Mutating an antibody Fv against a mycobacterial ESX-1 secretion-associated protein

The target is an ESX-1 secretion-associated protein from Mycobacterium, or possibly one domain of it: MYTDAALEQAVAEFAELDRVERIGETRGHLLTHLSDAVKALHKAASSLEQLRSNTVYDVEFVDGRDGRDVATFLDDSIRNTRAAYAVAHAVIDRETP

The starting antibody Fv, numbered sequentially along each chain, is: VH: QVQLQESGPGLVKPSQTLSLTCTVSAYSITNYAYWNWIRQHPGKGLEWIGYINYRGSTNYNPSLKSRVTISRDTSKNQFSLKLSSVTAADTAVYYCARIFGPIPFDSWGQGTTLTVSS VL: DIQMTQSPSSLSASVGDRVTITCRASQNIGDKLAWYQQKPGKVPKPLIYSADVLLSGVPSRFSGSGSGTDFTLTISSLQPEDVATYFCHQYSSEPYTFGAGTKLELK

In silico complex, binder last:
């Protein structure tokens, strides 16, 4: 027969296990979303390169200062988002037994 | 831009220990990345050997695990491969490579040829 | 270990041809598949990761497709500089493994 204190301990332990599981799931979602963001940025960079290689499109947009600025900001965004993934992955690795 | 450069002896006798070093520039090996060794046998595909990560933790290909040690020298920004008891089957081009973020092997060294000759 | 079976082992094609190279994984690897180009005497160069995402600076004539176990690299119009050996690589699980390669030559 369980005492009231023994029952309270069992409930607390179950709640802690559930909390740990939900943290692990949320960490997995963070890494997936950051990976998806890197993919999307690379696809944008591929679209920019396609515009540069197709004479039907606006060459000034691609070849002028505005086109260079788009390319520069895309490169920076890719580098920063990859770094965010790397840090998040490292923190998750450090905290996983 | 991160740059990786392999160095090593070029020729090793059977039963000796192969020792290679990868020098990394423009990026600290203690930052968030995985530092890998990969080899390519003559006329064959690529084989992953293992890595050492930003914290110094290692993981090795089970097929080589008993003979492999990967280590690092953070003061020189280098990581190294030791492969013991080499045979002619270990003759290959050896590459170092980085995994950074969600992209596999985004940067490679130029490779160094190692020949095991009896 | 996940085996990567690449086909064909070699092929010849003419400039302007559409080229298709396939890679099959022995287990489901999701989209964790990369393609590399290696010219003679050179280091492998990454082309594609996550099955279909081109790295920066890779010409748009290269494309990738597939998920699960069956993957394809396509060159829409072969150029002389595309003569190389192409490798697939799975990074779903360790040990990381590579296909044996497809040697592409000009006719």
């Amino acid at each position: 027969m369980y005492t009231d204190a023994a029952l309270e301990q069992a409930v607390a332990e179950f709640a802690e296990l559930d909390r740990v599981e939900r943290i692990g799931e949320t960490r997995g979602h963070l890494l997936t979303h950051l990976s998806d963001a890197v993919k999307a940025l690379h696809k944008a960079a591929s679209s920019l390169e396609q515009l540069r290689s197709n004479t039907v499109y606006d060459v000034e947009f691609v070849d002028g200062r505005d086109g260079r600025d788009v390319a520069t900001f895309l490169d920076d965004s890719i580098r920063n988002t990859r770094a965010a993934y790397a840090v998040a992955h490292a923190v998750i690795d450090r905290e996983t037994p | 831009q991160v740059q990786l450069q392999e160095s090593g002896p070029g020729l090793v006798k059977p039963s000796q220990t192969l020792s290679l070093t990868c020098t990394v520039s423009a990026y600290s090996i203690t930052n968030y990345a995985y530092w890998n060794w990969i080899r390519q046998h003559p006329g064959k595909g690529l084989e992953w050997i293992g890595y050492i990560n930003y914290r110094g933790s290692t993981n090795y290909n089970p097929s080589l695990k008993s003979r492999v040690t990967i280590s690092r020298d953070t003061s020189k920004n280098q990581f190294s491969l030791k492969l013991s008891s080499v045979t002619a089957a270990d003759t290959a081009v050896y590459y170092c490579a980085r995994i950074f973020g969600p992209i596999p092997f985004d940067s490679w060294g130029q490779g160094t040829t190692l020949t095991v000759s009896s | 270990d996940i085996q990567m079976t690449q086909s064909p082992s070699s092929l010849s094609a003419s400039v302007g041809d559409r080229v298709t190279i396939t890679c099959r994984a022995s287990q489901n690897i999701g989209d964790k598949l990369a393609w590399y180009q290696q010219k003679p005497g050179k280091v492998p160069k990454p082309l594609i990761y996550s099955a279909d995402v081109l790295l920066s600076g890779v010409p748009s004539r290269f494309s990738g497709s597939g998920s699960g176990t069956d993957f394809t690299l396509t060159i829409s119009s072969l150029q002389p500089e595309d003569v190389a050996t192409y490798f697939c690589h799975q990074y779903s699980s360790e040990p990381y493994t590579f296909g044996a390669g497809t040697k592409l030559e000009l006719k």

All structures and binding outcomes here are predictions from modelled interfaces, not measurements.

Does VH P102M with VL S50G confer improved recognition of the target? No; predicted recognition is essentially unaffected. In CDR-H3, methionine keeps the proline's contacts with target S35, V38 and Y85 and trades R82 for K39. In CDR-L2, glycine gives up the serine's hydrogen bond to target K39. The starting design remains the template, the best design so far, on which the next trial is built.

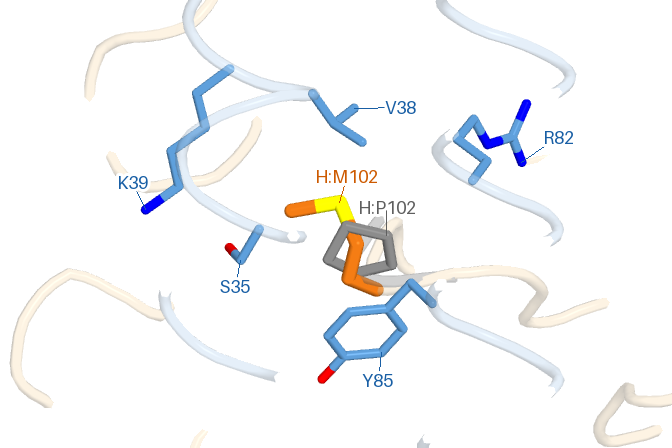
VH P102M near target S35, V38, K39, R82 and Y85, with the old side chain gray, the new one orange and target residues blue. Only one of the repeated predictions is pictured each time, with dashes for its possible hydrogen bonds; the text counts only contacts that most of the models share.

Does VH F100E with VH G101L weaken binding? No, predicted binding looks unaffected, and the template stays. In CDR-H3, glutamate adds a salt bridge to target R82 but loses the ring's packing against A83 and A86. Leucine reaches target Y85 and H89, while VH Y34, Y54 and P102 each lose an interaction. The gains and losses may cancel.

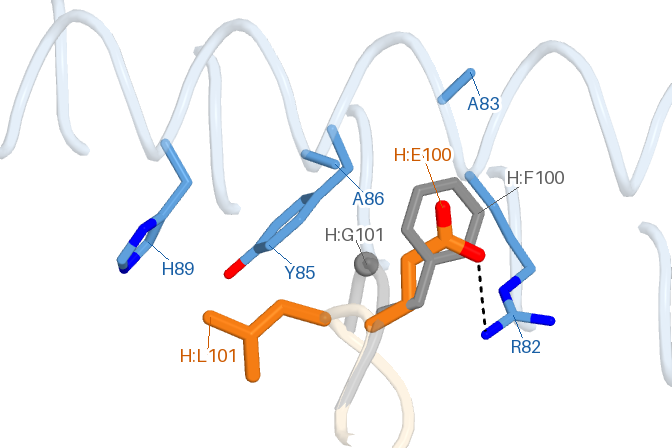
VH F100E and G101L beside target R82, A83, Y85, A86 and H89.

Is the effect of VH P102T with VL S50G on affinity positive, negative, or null? Strongly negative, by prediction, so both are dropped. The variant cannot be placed reliably on the target, leaving its contacts unknown. Since VL S50G is tolerated alongside VH P102M, threonine is implicated. Its polar, branched side chain may suit the patch around target V38 and Y85 less well than nonpolar proline or methionine.

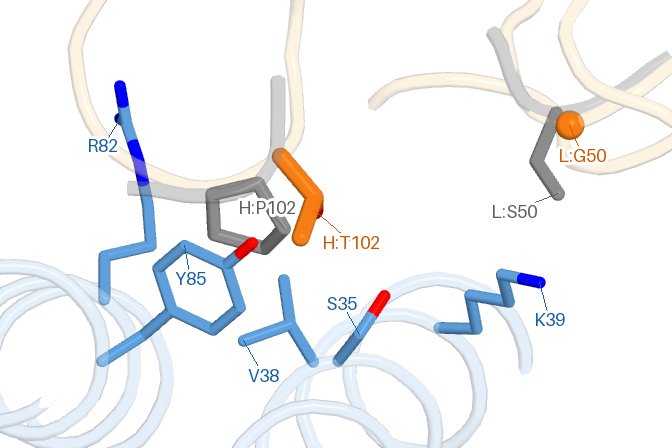
VH P102T and VL S50G overlaid on the template's pose, with target S35, V38, K39, R82 and Y85.

If VH G101K and VL D52E were made, would binding suffer? No, it is predicted to improve, and this variant becomes the template. Lysine lies against target Y85, which glycine only grazes. In CDR-L2, glutamate's extra methylene appears to supply the reach for a salt bridge to target K43. Elsewhere, VH Y32 and Y54 gain hydrogen bonds to target H89 and D93 respectively, while those from VH Y54 to target A90 and VH F100 to target R82 disappear. Either mutation could drive the gain.

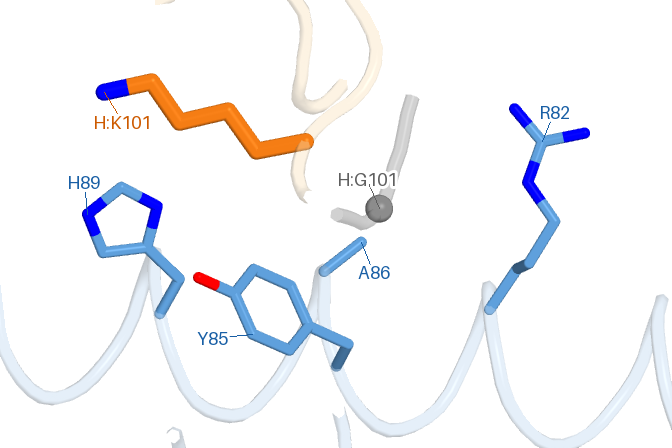
VH G101K with target R82, Y85, A86 and H89.

What is the binding consequence of VH D106Y with VL S56V? Greatly reduced binding is predicted, and neither is kept. No dependable structure emerges, but tyrosine cannot reproduce the salt bridge from VH D106, in CDR-H3, to target R82. That seems a likelier cause than replacing VL S56, a CDR-L2 residue that only brushes target H42 and I78.

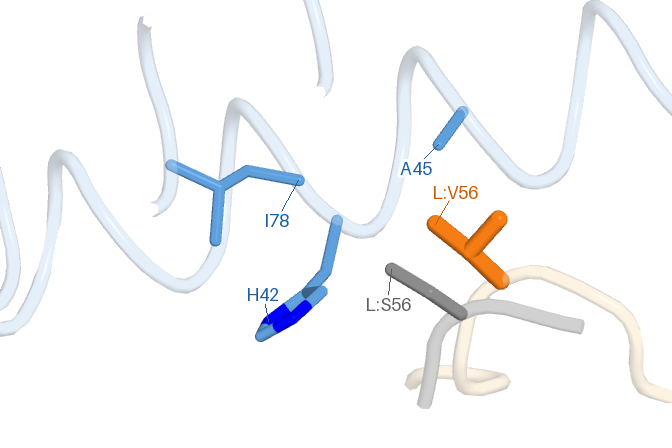
VL S56V overlaid on the template's pose, near target H42, A45 and I78.

Should VH I103L and VL S56L go into the affinity-maturation round? Yes; together they seem to boost predicted binding, and both enter the template. In CDR-H3, isoleucine rests against target R82, whereas its leucine replacement meets H42. VL L56 packs against target H42 and I78, which the small serine hardly reaches. Better nonpolar coverage around that histidine is a plausible explanation, though the contributions cannot be separated.

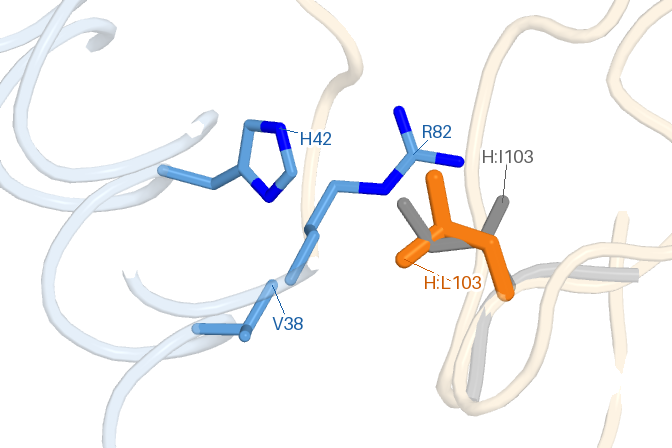
VH I103L among target V38, H42 and R82.

Does VH D106Q with VL E52Q improve recognition of the target? No, predicted recognition worsens sharply, and the template is retained. Its acids at these positions form salt bridges to target R82 and K43 respectively. Glutamine can form hydrogen bonds but carries no charge, so lost electrostatic attraction is the likely problem, although the modelled complex is too uncertain to show it.

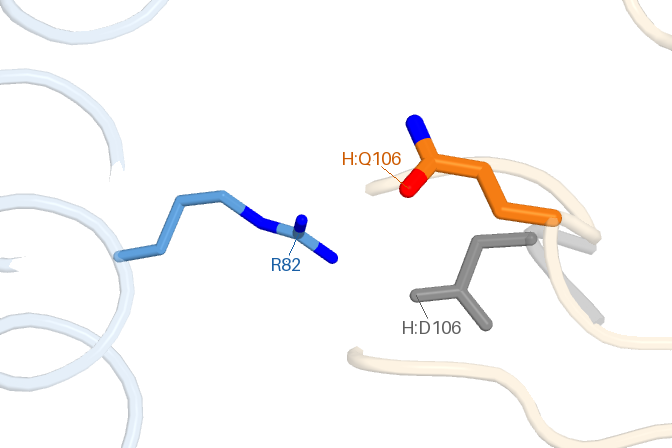
VH D106Q overlaid on the template's pose, beside target R82.

Does VH F100Y with VL Y49W weaken binding? No, computed binding looks much the same, and neither is carried forward. Tyrosine preserves the packing against target R82 and A86, and its backbone forms a hydrogen bond to R82. At VL 49, a framework position, tryptophan loses the hydrogen bond to target H42 but extends to V38. Both sites appear to accept another aromatic ring.

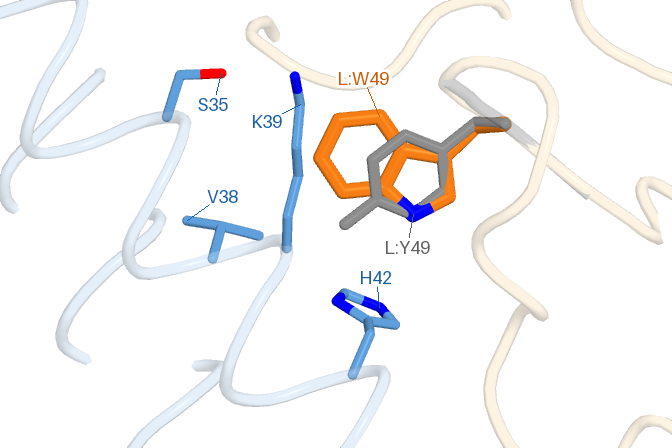
VL Y49W with target S35, V38, K39 and H42.

Is the effect of VH K101Y with VL S50D on affinity positive, negative, or null? Negative in the prediction, so the template stands. Tyrosine contacts target Y85 as lysine does, and aspartate turns the serine's hydrogen bond to target K39 into a salt bridge. However, VH R55 loses its salt bridge to target D93, VH Y34 its packing against target H89, and VL E52 its packing against target K43. These indirect losses may outweigh the new charge pair.

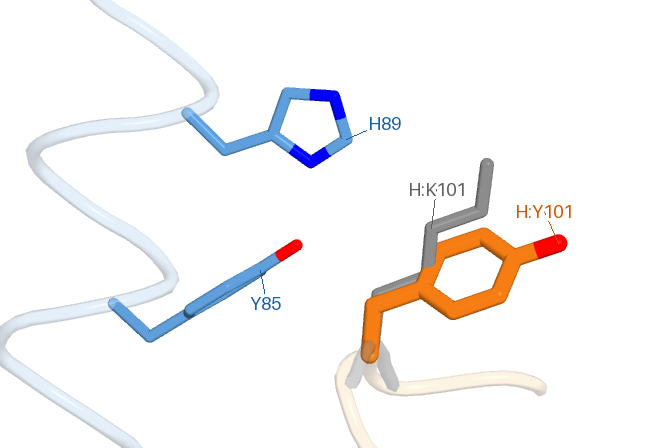
VH K101Y next to target Y85 and H89.

If VH R55D and VH K101F were made, would binding suffer? Yes, it is expected to suffer badly, and both are discarded. In CDR-H2, arginine holds target D93 through a salt bridge, packing and a hydrogen bond to its backbone. Aspartate makes no lasting contact and may be repelled. Phenylalanine spreads across target S35, V38, R82 and Y85, but VH Y32 and Y34 lose interactions with target H89. The charge reversal is the likelier cause, though it is not tested alone.

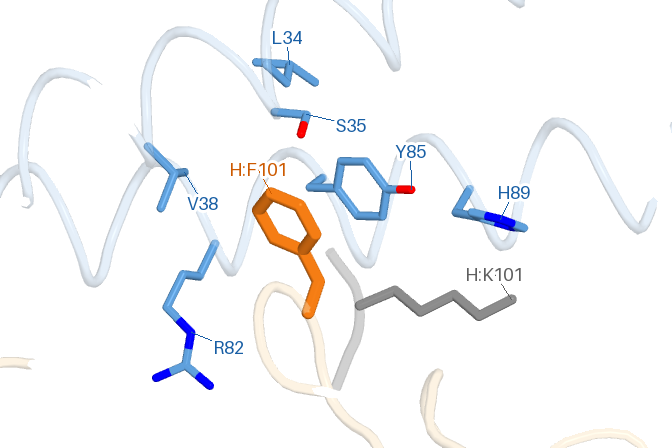
VH K101F among target L34, S35, V38, R82, Y85 and H89.

What do VH F100T and VH L103W mean for binding? Reduced binding is predicted, so neither is adopted. Threonine forms a hydrogen bond to target R82 but forfeits the ring's packing against R82 and A86. Tryptophan leaves target H42 for S35, V38, R82 and Y85. Meanwhile, VH K101 slips off target Y85, VH Y34 leaves target H89, and VH R55 loses its salt bridge. The bulky ring may be gaining contacts at the expense of the rest of the interface.

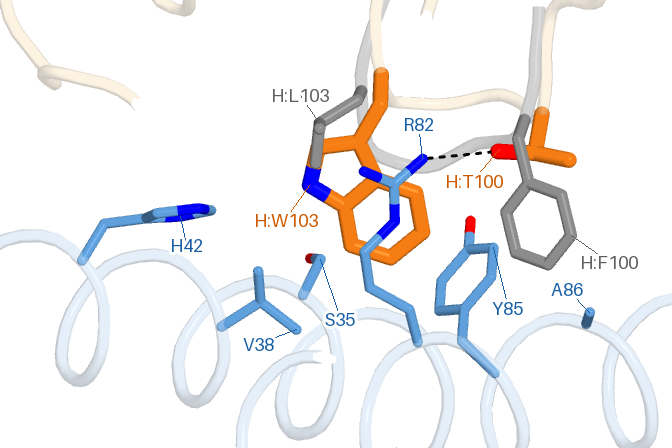
VH L103W and F100T with target S35, V38, H42, R82, Y85 and A86.

Should VH F100E and VL E52D go into affinity maturation? They are optional; predicted binding seems unaffected, and the template does not change. Glutamate exchanges the phenylalanine's packing for a salt bridge to target R82. Aspartate loses packing against target K43 but here keeps the salt bridge, so the longer acid at VL 52 is evidently not always needed to reach that lysine.

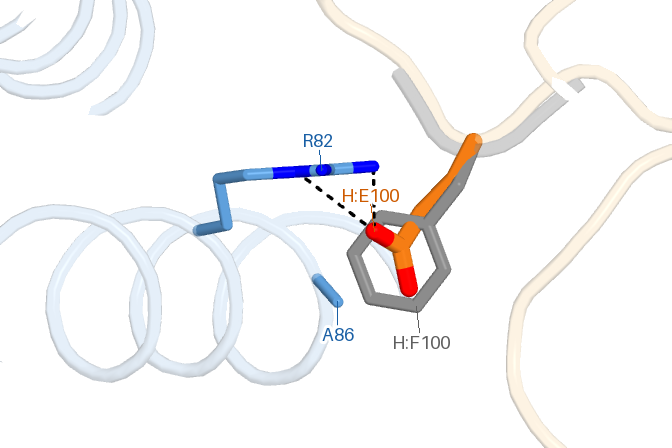
VH F100E beside target R82 and A86.

Does VH D106E with VL L55F confer improved recognition? Yes, predicted recognition improves, and the pair joins the template. Glutamate keeps the salt bridge to target R82, and VH R98 no longer sits close to that arginine, which may relieve repulsion between positive charges. VH K101 loses its packing against target Y85. In CDR-L2, leucine only skims target H42 and phenylalanine finds no stable partner, so the contacts do not explain any contribution from VL L55F.

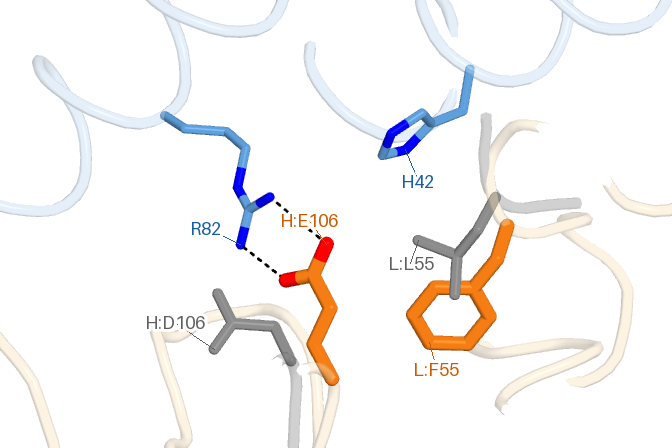
VH D106E and VL L55F with target H42 and R82.

Does VH R55K with VH E106Q weaken binding? Yes, severely in the prediction, and both are rejected. No trustworthy binding arrangement is found. Lysine keeps the positive charge that faces target D93, though perhaps not arginine's hydrogen-bonding geometry. Glutamine is about the size of glutamate but lacks the charge that pairs with target R82. The result matches the earlier trials that remove this acid, each of which also includes a second mutation.

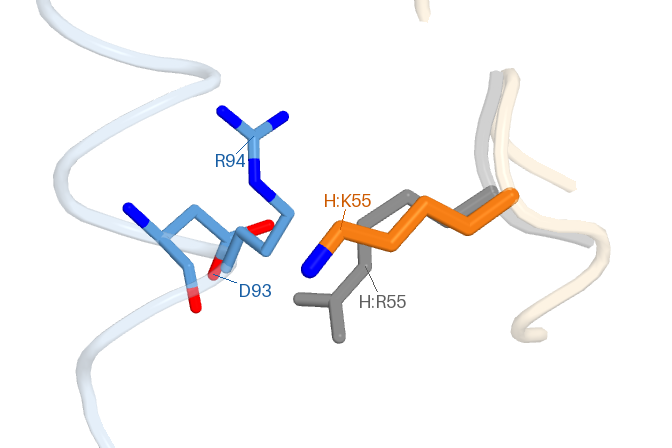
VH R55K overlaid on the template's pose, near target D93 and R94.

Is the effect of VH K101Q with VL L56V on affinity positive, negative, or null? Roughly null, as computed, so the template is kept. The shorter valine loses the leucine's packing against target H42 and I78. Glutamine settles against target Y85 and VH L103 picks up target R82, perhaps in compensation. Tolerance of valine here also suggests that VH D106Y is behind the earlier drop seen alongside VL S56V.

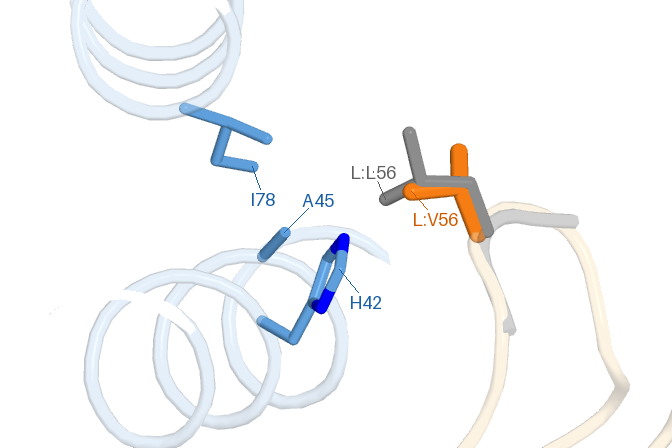
VL L56V near target H42, A45 and I78.

If VH P102D and VL V53D were made, would binding suffer? Yes, a large loss is predicted, and neither is retained. In the template, the proline sits against target S35 and Y85, and the CDR-L2 valine against K39, H42 and K43. The variant's own contacts cannot be assigned. Nearby lysines might seem to invite an acid, but stripping water from carboxylates at closely packed positions probably costs more than it returns.

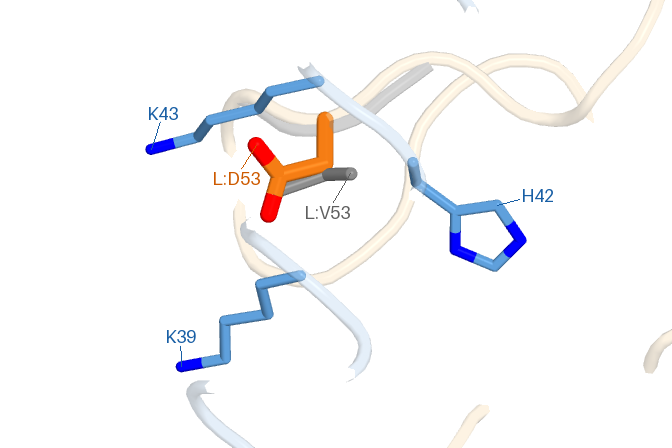
VL V53D overlaid on the template's pose, with target K39, H42 and K43.

What is the binding consequence of VH F100L with VL S50P? Much weaker binding is predicted, leaving the template as it is. There is no reliable model of the complex, but leucine removes the ring that lies against target R82 and A86, and proline removes the serine that forms a hydrogen bond to K39. Since VH 100 accepts tyrosine or glutamate and VL 50 can accept glycine, distortion of CDR-L2 by proline is a reasonable suspicion.

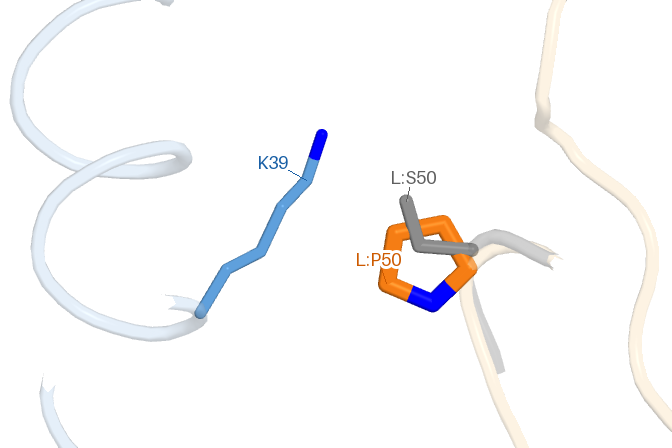
VL S50P overlaid on the template's pose, beside target K39.

Which design is best overall? It is the template carrying VH G101K, I103L and D106E with VL D52E, L55F and S56L. It is predicted to bind far better than the starting design, with moderate confidence in its modelled interface.

Its sequence is: VH: QVQLQESGPGLVKPSQTLSLTCTVSAYSITNYAYWNWIRQHPGKGLEWIGYINYRGSTNYNPSLKSRVTISRDTSKNQFSLKLSSVTAADTAVYYCARIFKPLPFESWGQGTTLTVSS VL: DIQMTQSPSSLSASVGDRVTITCRASQNIGDKLAWYQQKPGKVPKPLIYSAEVLFLGVPSRFSGSGSGTDFTLTISSLQPEDVATYFCHQYSSEPYTFGAGTKLELK

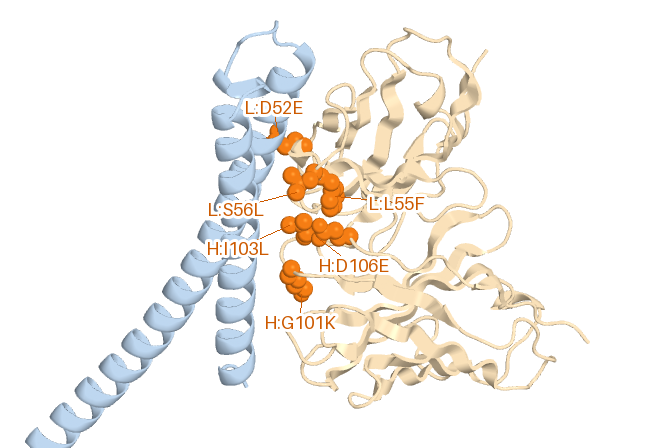
The final complex, with the target pale blue, the binder pale orange and side chains that differ from the start as orange spheres.

What does this target want from a binder? The predictions favor opposite charges facing the charged residues of its helices. The strongest case is an acid at VH 106 for target R82, with glutamate in the best design. They also favor an acid at VL 52 for target K43 and arginine at VH 55 for target D93. VL D31 pairs with target K39, and VH Y32, Y34 and Y54 cover target A86, H89, A90 and D93, although these positions are never varied.

Between the charges, the predictions favor moderate nonpolar packing: leucines at VH 103 and VL 56, valine at VL 53 and an aromatic at VL 49 around target H42, with proline or methionine at VH 102 against target Y85. VH 100 can meet target R82 with an aromatic ring or glutamate, VH 101 accepts lysine, glutamine or leucine, and VL 50 suits serine or glycine.

They disfavor neutralising VH 106, reversing the charge at VH 55, large rings at VH 101 or 103, threonine or aspartate at VH 102, aspartate at VL 53, and proline or aspartate at VL 50. Threonine and leucine at VH 100 also appear only in variants predicted to be weaker. Because every trial changes two residues, these single-position preferences remain inferences.